Mutating a minibinder against leucyl/phenylalanyl-tRNA--protein transferase

The target is leucyl/phenylalanyl-tRNA--protein transferase from Acimidicrobiia. Its site is made of loops and short stretches of strand, mixing hydrophobic and charged side chains.

Target sequence: MRHRSESQHWRFPPITELPAPVEMIRVPADLSVDSLLTAYRAGYFPMPIRRRVAWFSPNPRGIFLPGHIRITKSLERSMRRFEIRIDTAFAEVITACGDPARPLGWINRAIIESFTALHHDGHAHSIEAWDEEGLAGGLYGVSIGGFFAGESMFHRRTDASKAALAALDTIMQTIPGGLIDTQWTTDHLVSLGAFDVTRNDYAALLTAALEQPTPSQFGHLS

Starting minibinder, 85 residues: GYQGGLLFRNRSLKAILAVADTLSDDVRTEAEDLRKRAKKLLAIEKFDEDDFKEFDSLQDAFFDFVEDNQEELDKNGAPVLINYD

All structures and binding effects here are model predictions, so experiments might show something different.

Initially, binder Leu7 and Phe8 in helix 1 rest against target Trp184, Phe63 and the acids of helix 3 face target Ile49 and nearby arginines, and the tail lies along a target loop. Each design is made from the best so far, called the reference.

The complex with the binder bearing G4I+D64Y+L81Y is predicted to be looser than with the reference. No reliable binding arrangement emerges. Tyrosine cannot keep binder Asp64's salt bridges to target Arg51 and Arg52, which is one possible cause.

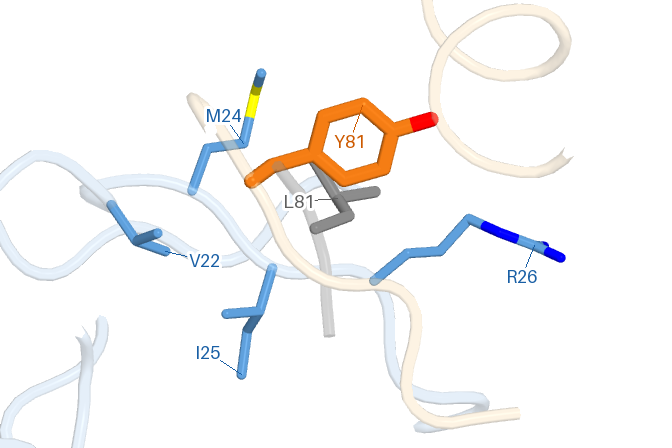
L81Y near target Met24 and Ile25, with the old side chain gray, the new one orange and target residues blue. In every panel, a dashed line is a polar contact in that particular model; a bond that most other predictions lack is treated as absent in the text.

Against the reference, Y2G+L7M+L81Y is expected to tie on binding. Binder Met7 covers target Trp184 and Thr186 as leucine did, position 81 trades target Ile25 for Arg26, and Gly2 only grazes target Met153. The binder's Tyr2 ring seems dispensable here.

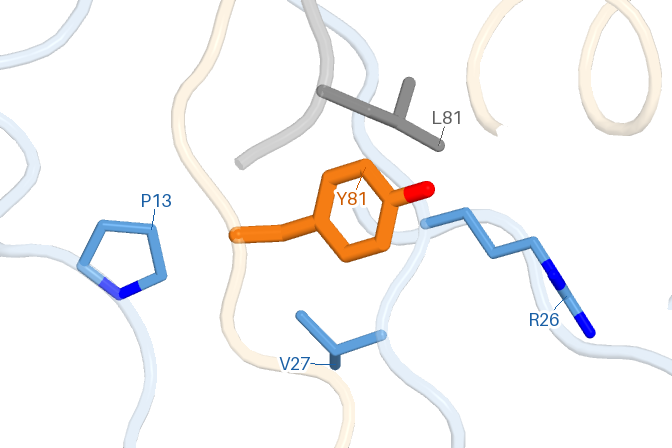
L81Y near target Pro13, Arg26 and Val27, with the old binder overlaid on the new pose.

Consider R11V+F47I+E67H. Relative to the reference, predicted affinity is lowered. Placement becomes uncertain, plausibly because binder Arg11 had paired with target Glu23, and binder Glu67 with target Arg26 and Arg52. Neither replacement retains the charge.

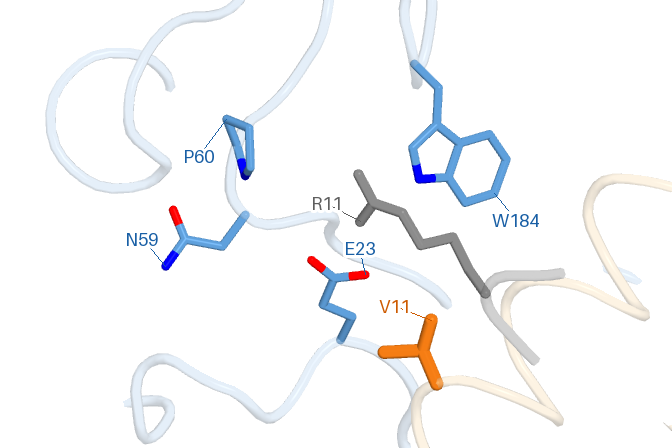
R11V overlaid on the earlier pose, near target Glu23 and Trp184.

The S12Q+Q59E+N83D variant is modelled as the stronger binder and becomes the reference. Binder Asp83 settles against target Arg26, where a negative charge should be welcome, while Gln12 and Glu59 make only light contact. The binder also shifts, letting its Arg11 hydrogen-bond to the backbone of target Pro60, so the gain may be spread out.

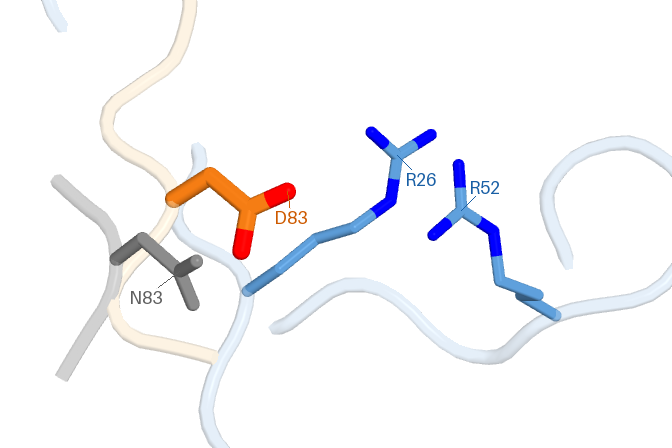
N83D beside target Arg26 and Arg52.

For D64S+D83N, the computed binding outlook is strongly negative. Binder Asp64 had bridged to target Arg50, and binder Asp83 lay against target Arg26. Removing both charges from this arginine-rich surface may be why no dependable complex appears.

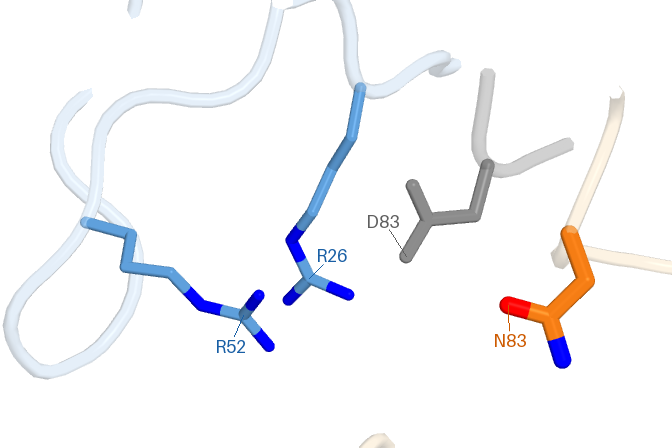
D83N overlaid on the earlier pose, near target Arg26 and Arg52.

According to the prediction, G5A+D83S+D85E makes the binder no better or worse at holding the target. Binder Ala5 gains contact with target Trp184, while Ser83 largely lets go of target Arg26. Binder Asp83 thus looks replaceable, which casts suspicion on D64S in the previous design.

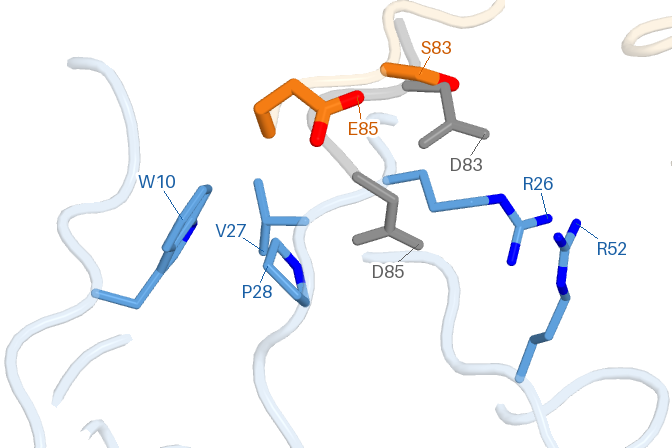
D85E and D83S near target Arg26, Val27 and Pro28.

With D64G+G77D, the complex is predicted to be far looser than with the reference. Its geometry is unresolved. The salt bridge to target Arg50 is again removed, and glycine may also destabilize helix 3, though the new acid near target Pro21 could contribute.

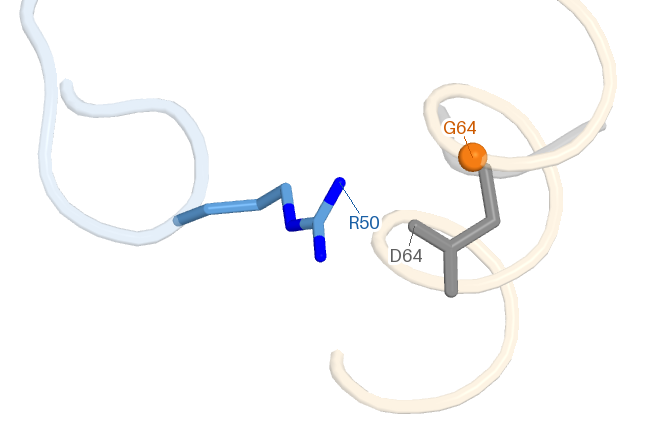
D64G overlaid on the earlier pose, beside target Arg50.

Against the reference, A78V+P79M wins on predicted binding and is carried forward. Both new side chains merely brush the target, but binder Val80 gains backbone hydrogen bonds with target Glu23 and Met24. Proline restricts the backbone, so replacing it may free the tail to pair like a strand.

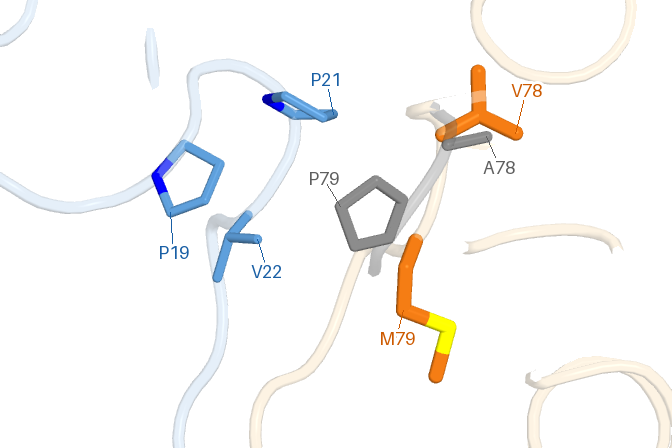
P79M and A78V near target Pro19, Pro21 and Val22.

Consider F8I+L81Y. Computed affinity falls sharply, with no trustworthy placement. Binder Phe8 had nestled among target Phe45, Met47, Phe56, Pro58 and Trp184, a hydrophobic pocket that the smaller, branched isoleucine probably fills poorly. L81Y appeared in an earlier tie, making F8I the likelier cause, although the tail has since changed.

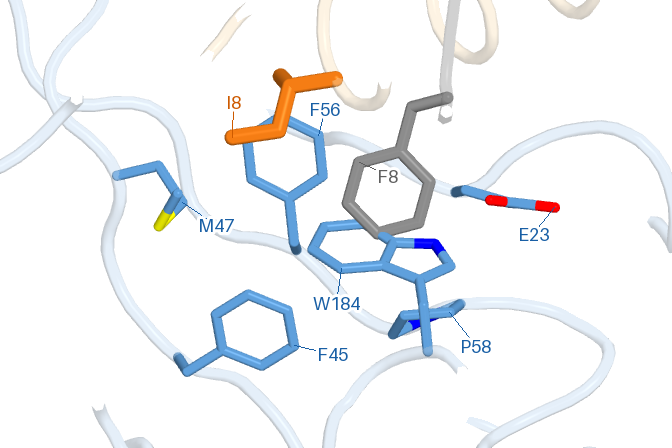
F8I among target Phe45, Met47, Phe56, Pro58 and Trp184.

The R11K+F47W+Y84L variant is modelled as a much weaker binder. With no clear structure, the old contacts are the only guide. Lysine keeps the charge of binder Arg11 but may not span target Glu23 and the Pro60 backbone. Leucine lacks the flat ring that binder Tyr84 laid against target Pro13, Ile25 and Val27.

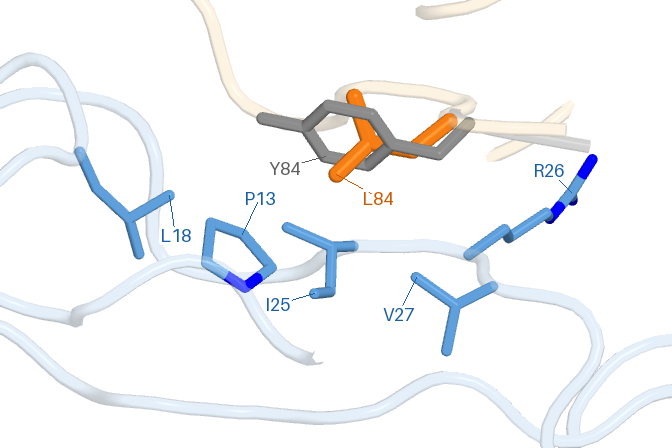
Y84L near target Pro13, Ile25 and Val27.

For F63L+L81Y, the predicted binding outlook is strongly negative. Binder Phe63 had rested on target Met24, Ile49 and Arg50, and binder Leu81 on target Met24 and Ile25. Reshaping both side chains around that methionine may spoil the fit, though the new arrangement is uncertain.

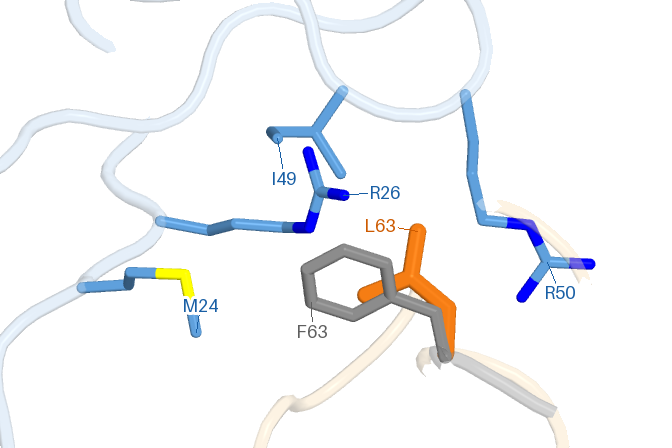
F63L overlaid on the earlier pose, near target Met24, Ile49 and Arg50.

According to the prediction, G4H+E49D+D85R makes the binder far worse at holding the target. It finds no convincing position. Binder Asp85 had paired with target Arg52, so arginine there invites repulsion, and binder His4 may crowd target Met47 and Trp184.

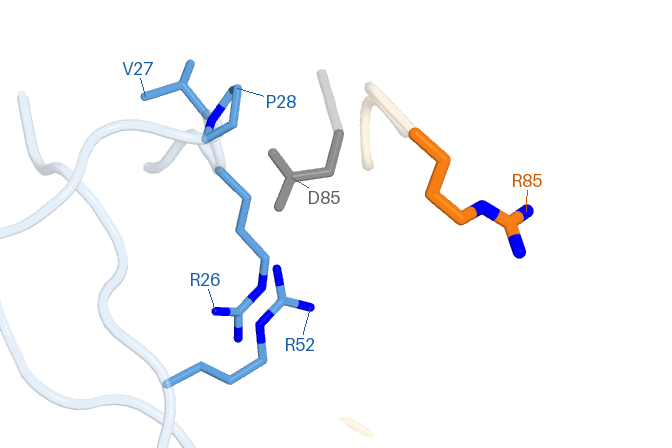
D85R overlaid on the earlier pose, near target Arg26 and Arg52.

The complex bearing Q12L+F63Y+E67S is expected to be much looser than with the reference. Leucine cannot make binder Gln12's hydrogen bond to target Glu23, serine gives up a salt bridge to target Arg50, and tyrosine brings a hydroxyl into a largely greasy contact. Without a reliable structure, any of these could be responsible.

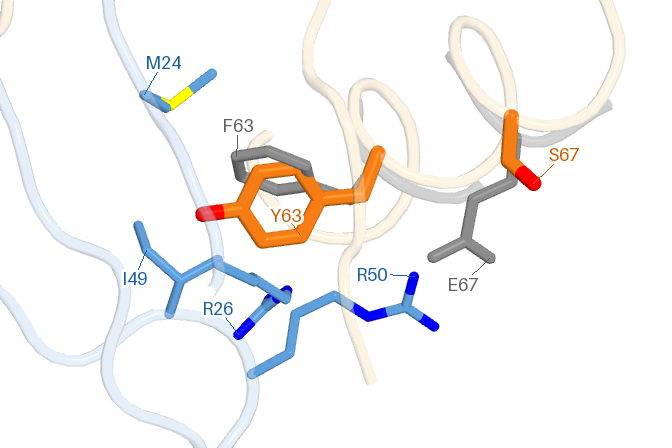
F63Y and E67S overlaid on the earlier pose, near target Met24, Ile49 and Arg50.

Against the reference, G5A+A15R+D21E wins on predicted binding by a wide margin and takes its place. Binder Ala15 had no lasting contact, whereas the long Arg15 lies against target Pro21, forms a salt bridge with Glu23 and hydrogen-bonds to the Asn59 backbone. Binder Ala5 hardly meets the target and Glu21 has no stable contact, so the arginine is the likeliest contributor, though it is never added alone.

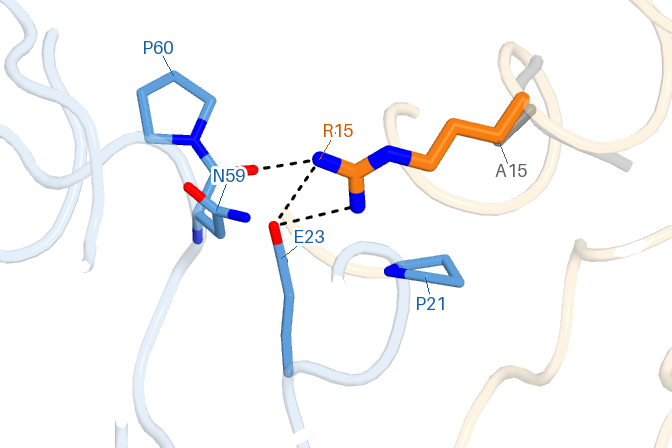
A15R near target Pro21, Glu23 and Asn59.

Consider Y2V+G4N+R15N. Relative to the reference, modelled affinity is greatly lowered. Binder Asn15, short and neutral, loses everything the arginine held. A new hydrogen bond from binder Asn4 to target Trp184 apparently cannot compensate.

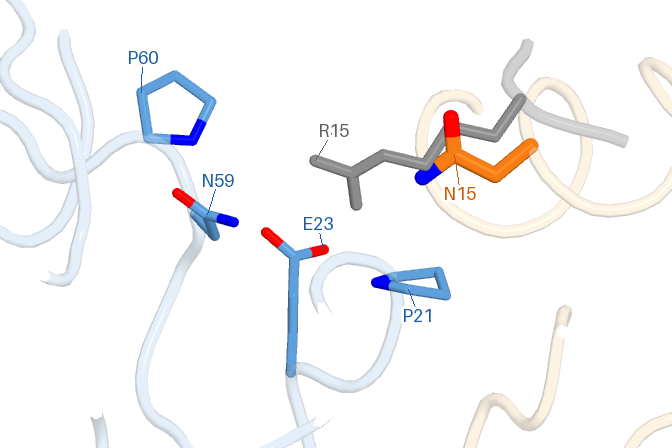
R15N near target Pro21, Glu23 and Asn59.

The L7K+F8V+R11D variant is predicted to be by far the weaker binder. Binder Lys7 leaves target Trp184, and binder Val8 touches that tryptophan instead of target Glu23, Met24 and Phe56. Binder Asp11 disengages, as might be expected of an acid near target Glu23.

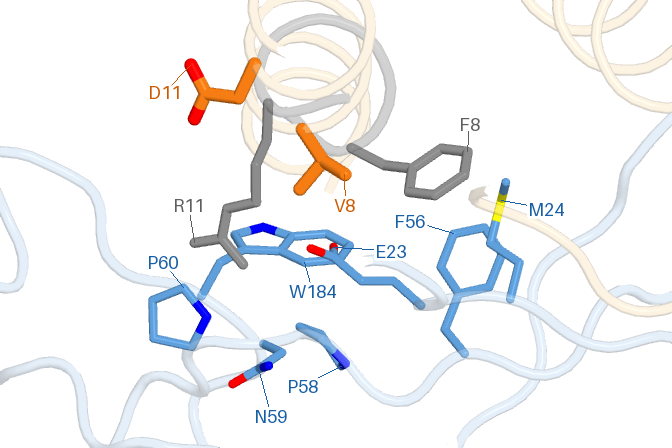
F8V and R11D near target Glu23, Met24, Phe56 and Trp184.

For D64S+G77Y, the computed outlook for binding is strongly negative. Binder Ser64 loses hold of target Arg50 and the binder shifts, while its Tyr77 only skims target Pro21. Every design replacing binder Asp64 fares worse, which suggests the acid matters, although other mutations always accompany the change.

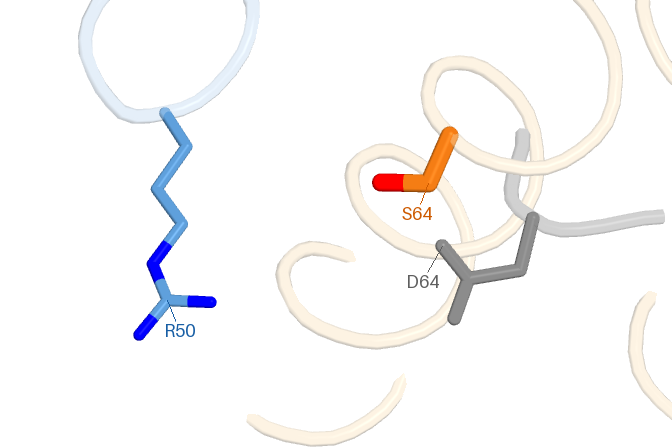
D64S beside target Arg50.

According to the prediction, Q12S+R15L makes the binder much worse at holding the target. No well-defined complex results. Serine is probably too short for binder Gln12's hydrogen bond to the backbone of target Pro21, and leucine offers neither a charge for target Glu23 nor a side-chain donor for Asn59.

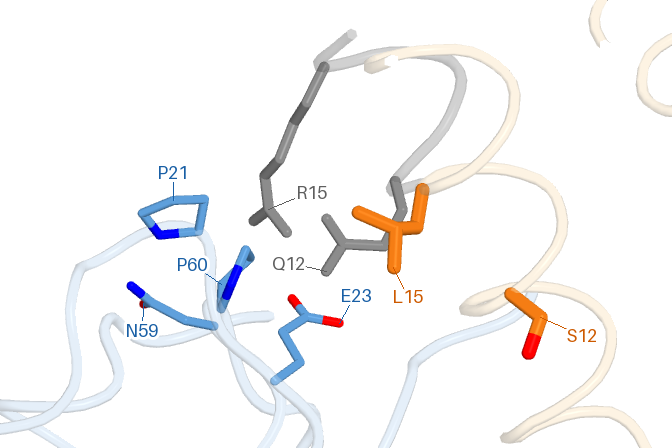
R15L and Q12S overlaid on the earlier pose, near target Pro21, Glu23 and Asn59.

The best design overall carries G5A+S12Q+A15R+D21E+Q59E+A78V+P79M+N83D. It is predicted to bind far better than the start, with a confidently modelled interface.

Final sequence: GYQGALLFRNRQLKRILAVAETLSDDVRTEAEDLRKRAKKLLAIEKFDEDDFKEFDSLEDAFFDFVEDNQEELDKNGVMVLIDYD

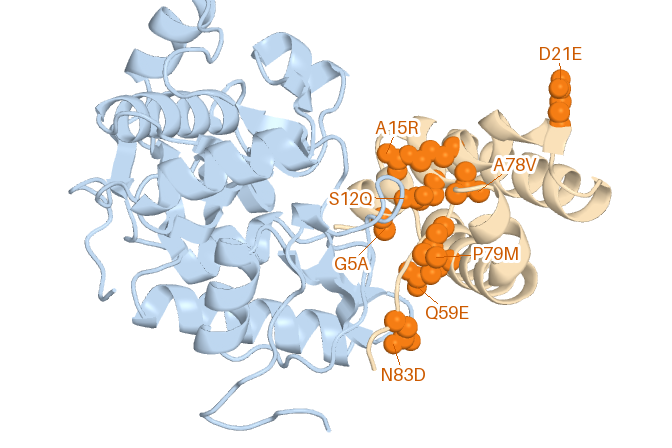
The final complex, with the target pale blue, the binder pale orange and side chains that differ from the start as orange spheres.

On binder helix 1, the predictions favor arginines at 11 and 15, long enough to pair with target Glu23 while reaching the backbone of target Pro60 and Asn59. Beside them, binder Gln12 supplies a hydrogen bond, Leu7 covers target Trp184, and an aromatic Phe8 meets target Met24 and Phe56.

On helix 3, they favor binder Phe63 against target Met24 and Ile49, with acids at binder positions 60, 64 and 67 surrounding target Arg50. In the tail, they favor a backbone free to pair with target Met24 and Arg26, a tyrosine at 84 against target Pro13, Ile25 and Val27, and an acid at 85 for target Arg52.

The changes they disfavor are shrinking the binder's aromatics at 8, 63 and 84, neutralizing its Asp64, replacing its Arg11 or Arg15, and placing like charges opposite each other. Because the mutations come in groups, each of these preferences remains an inference.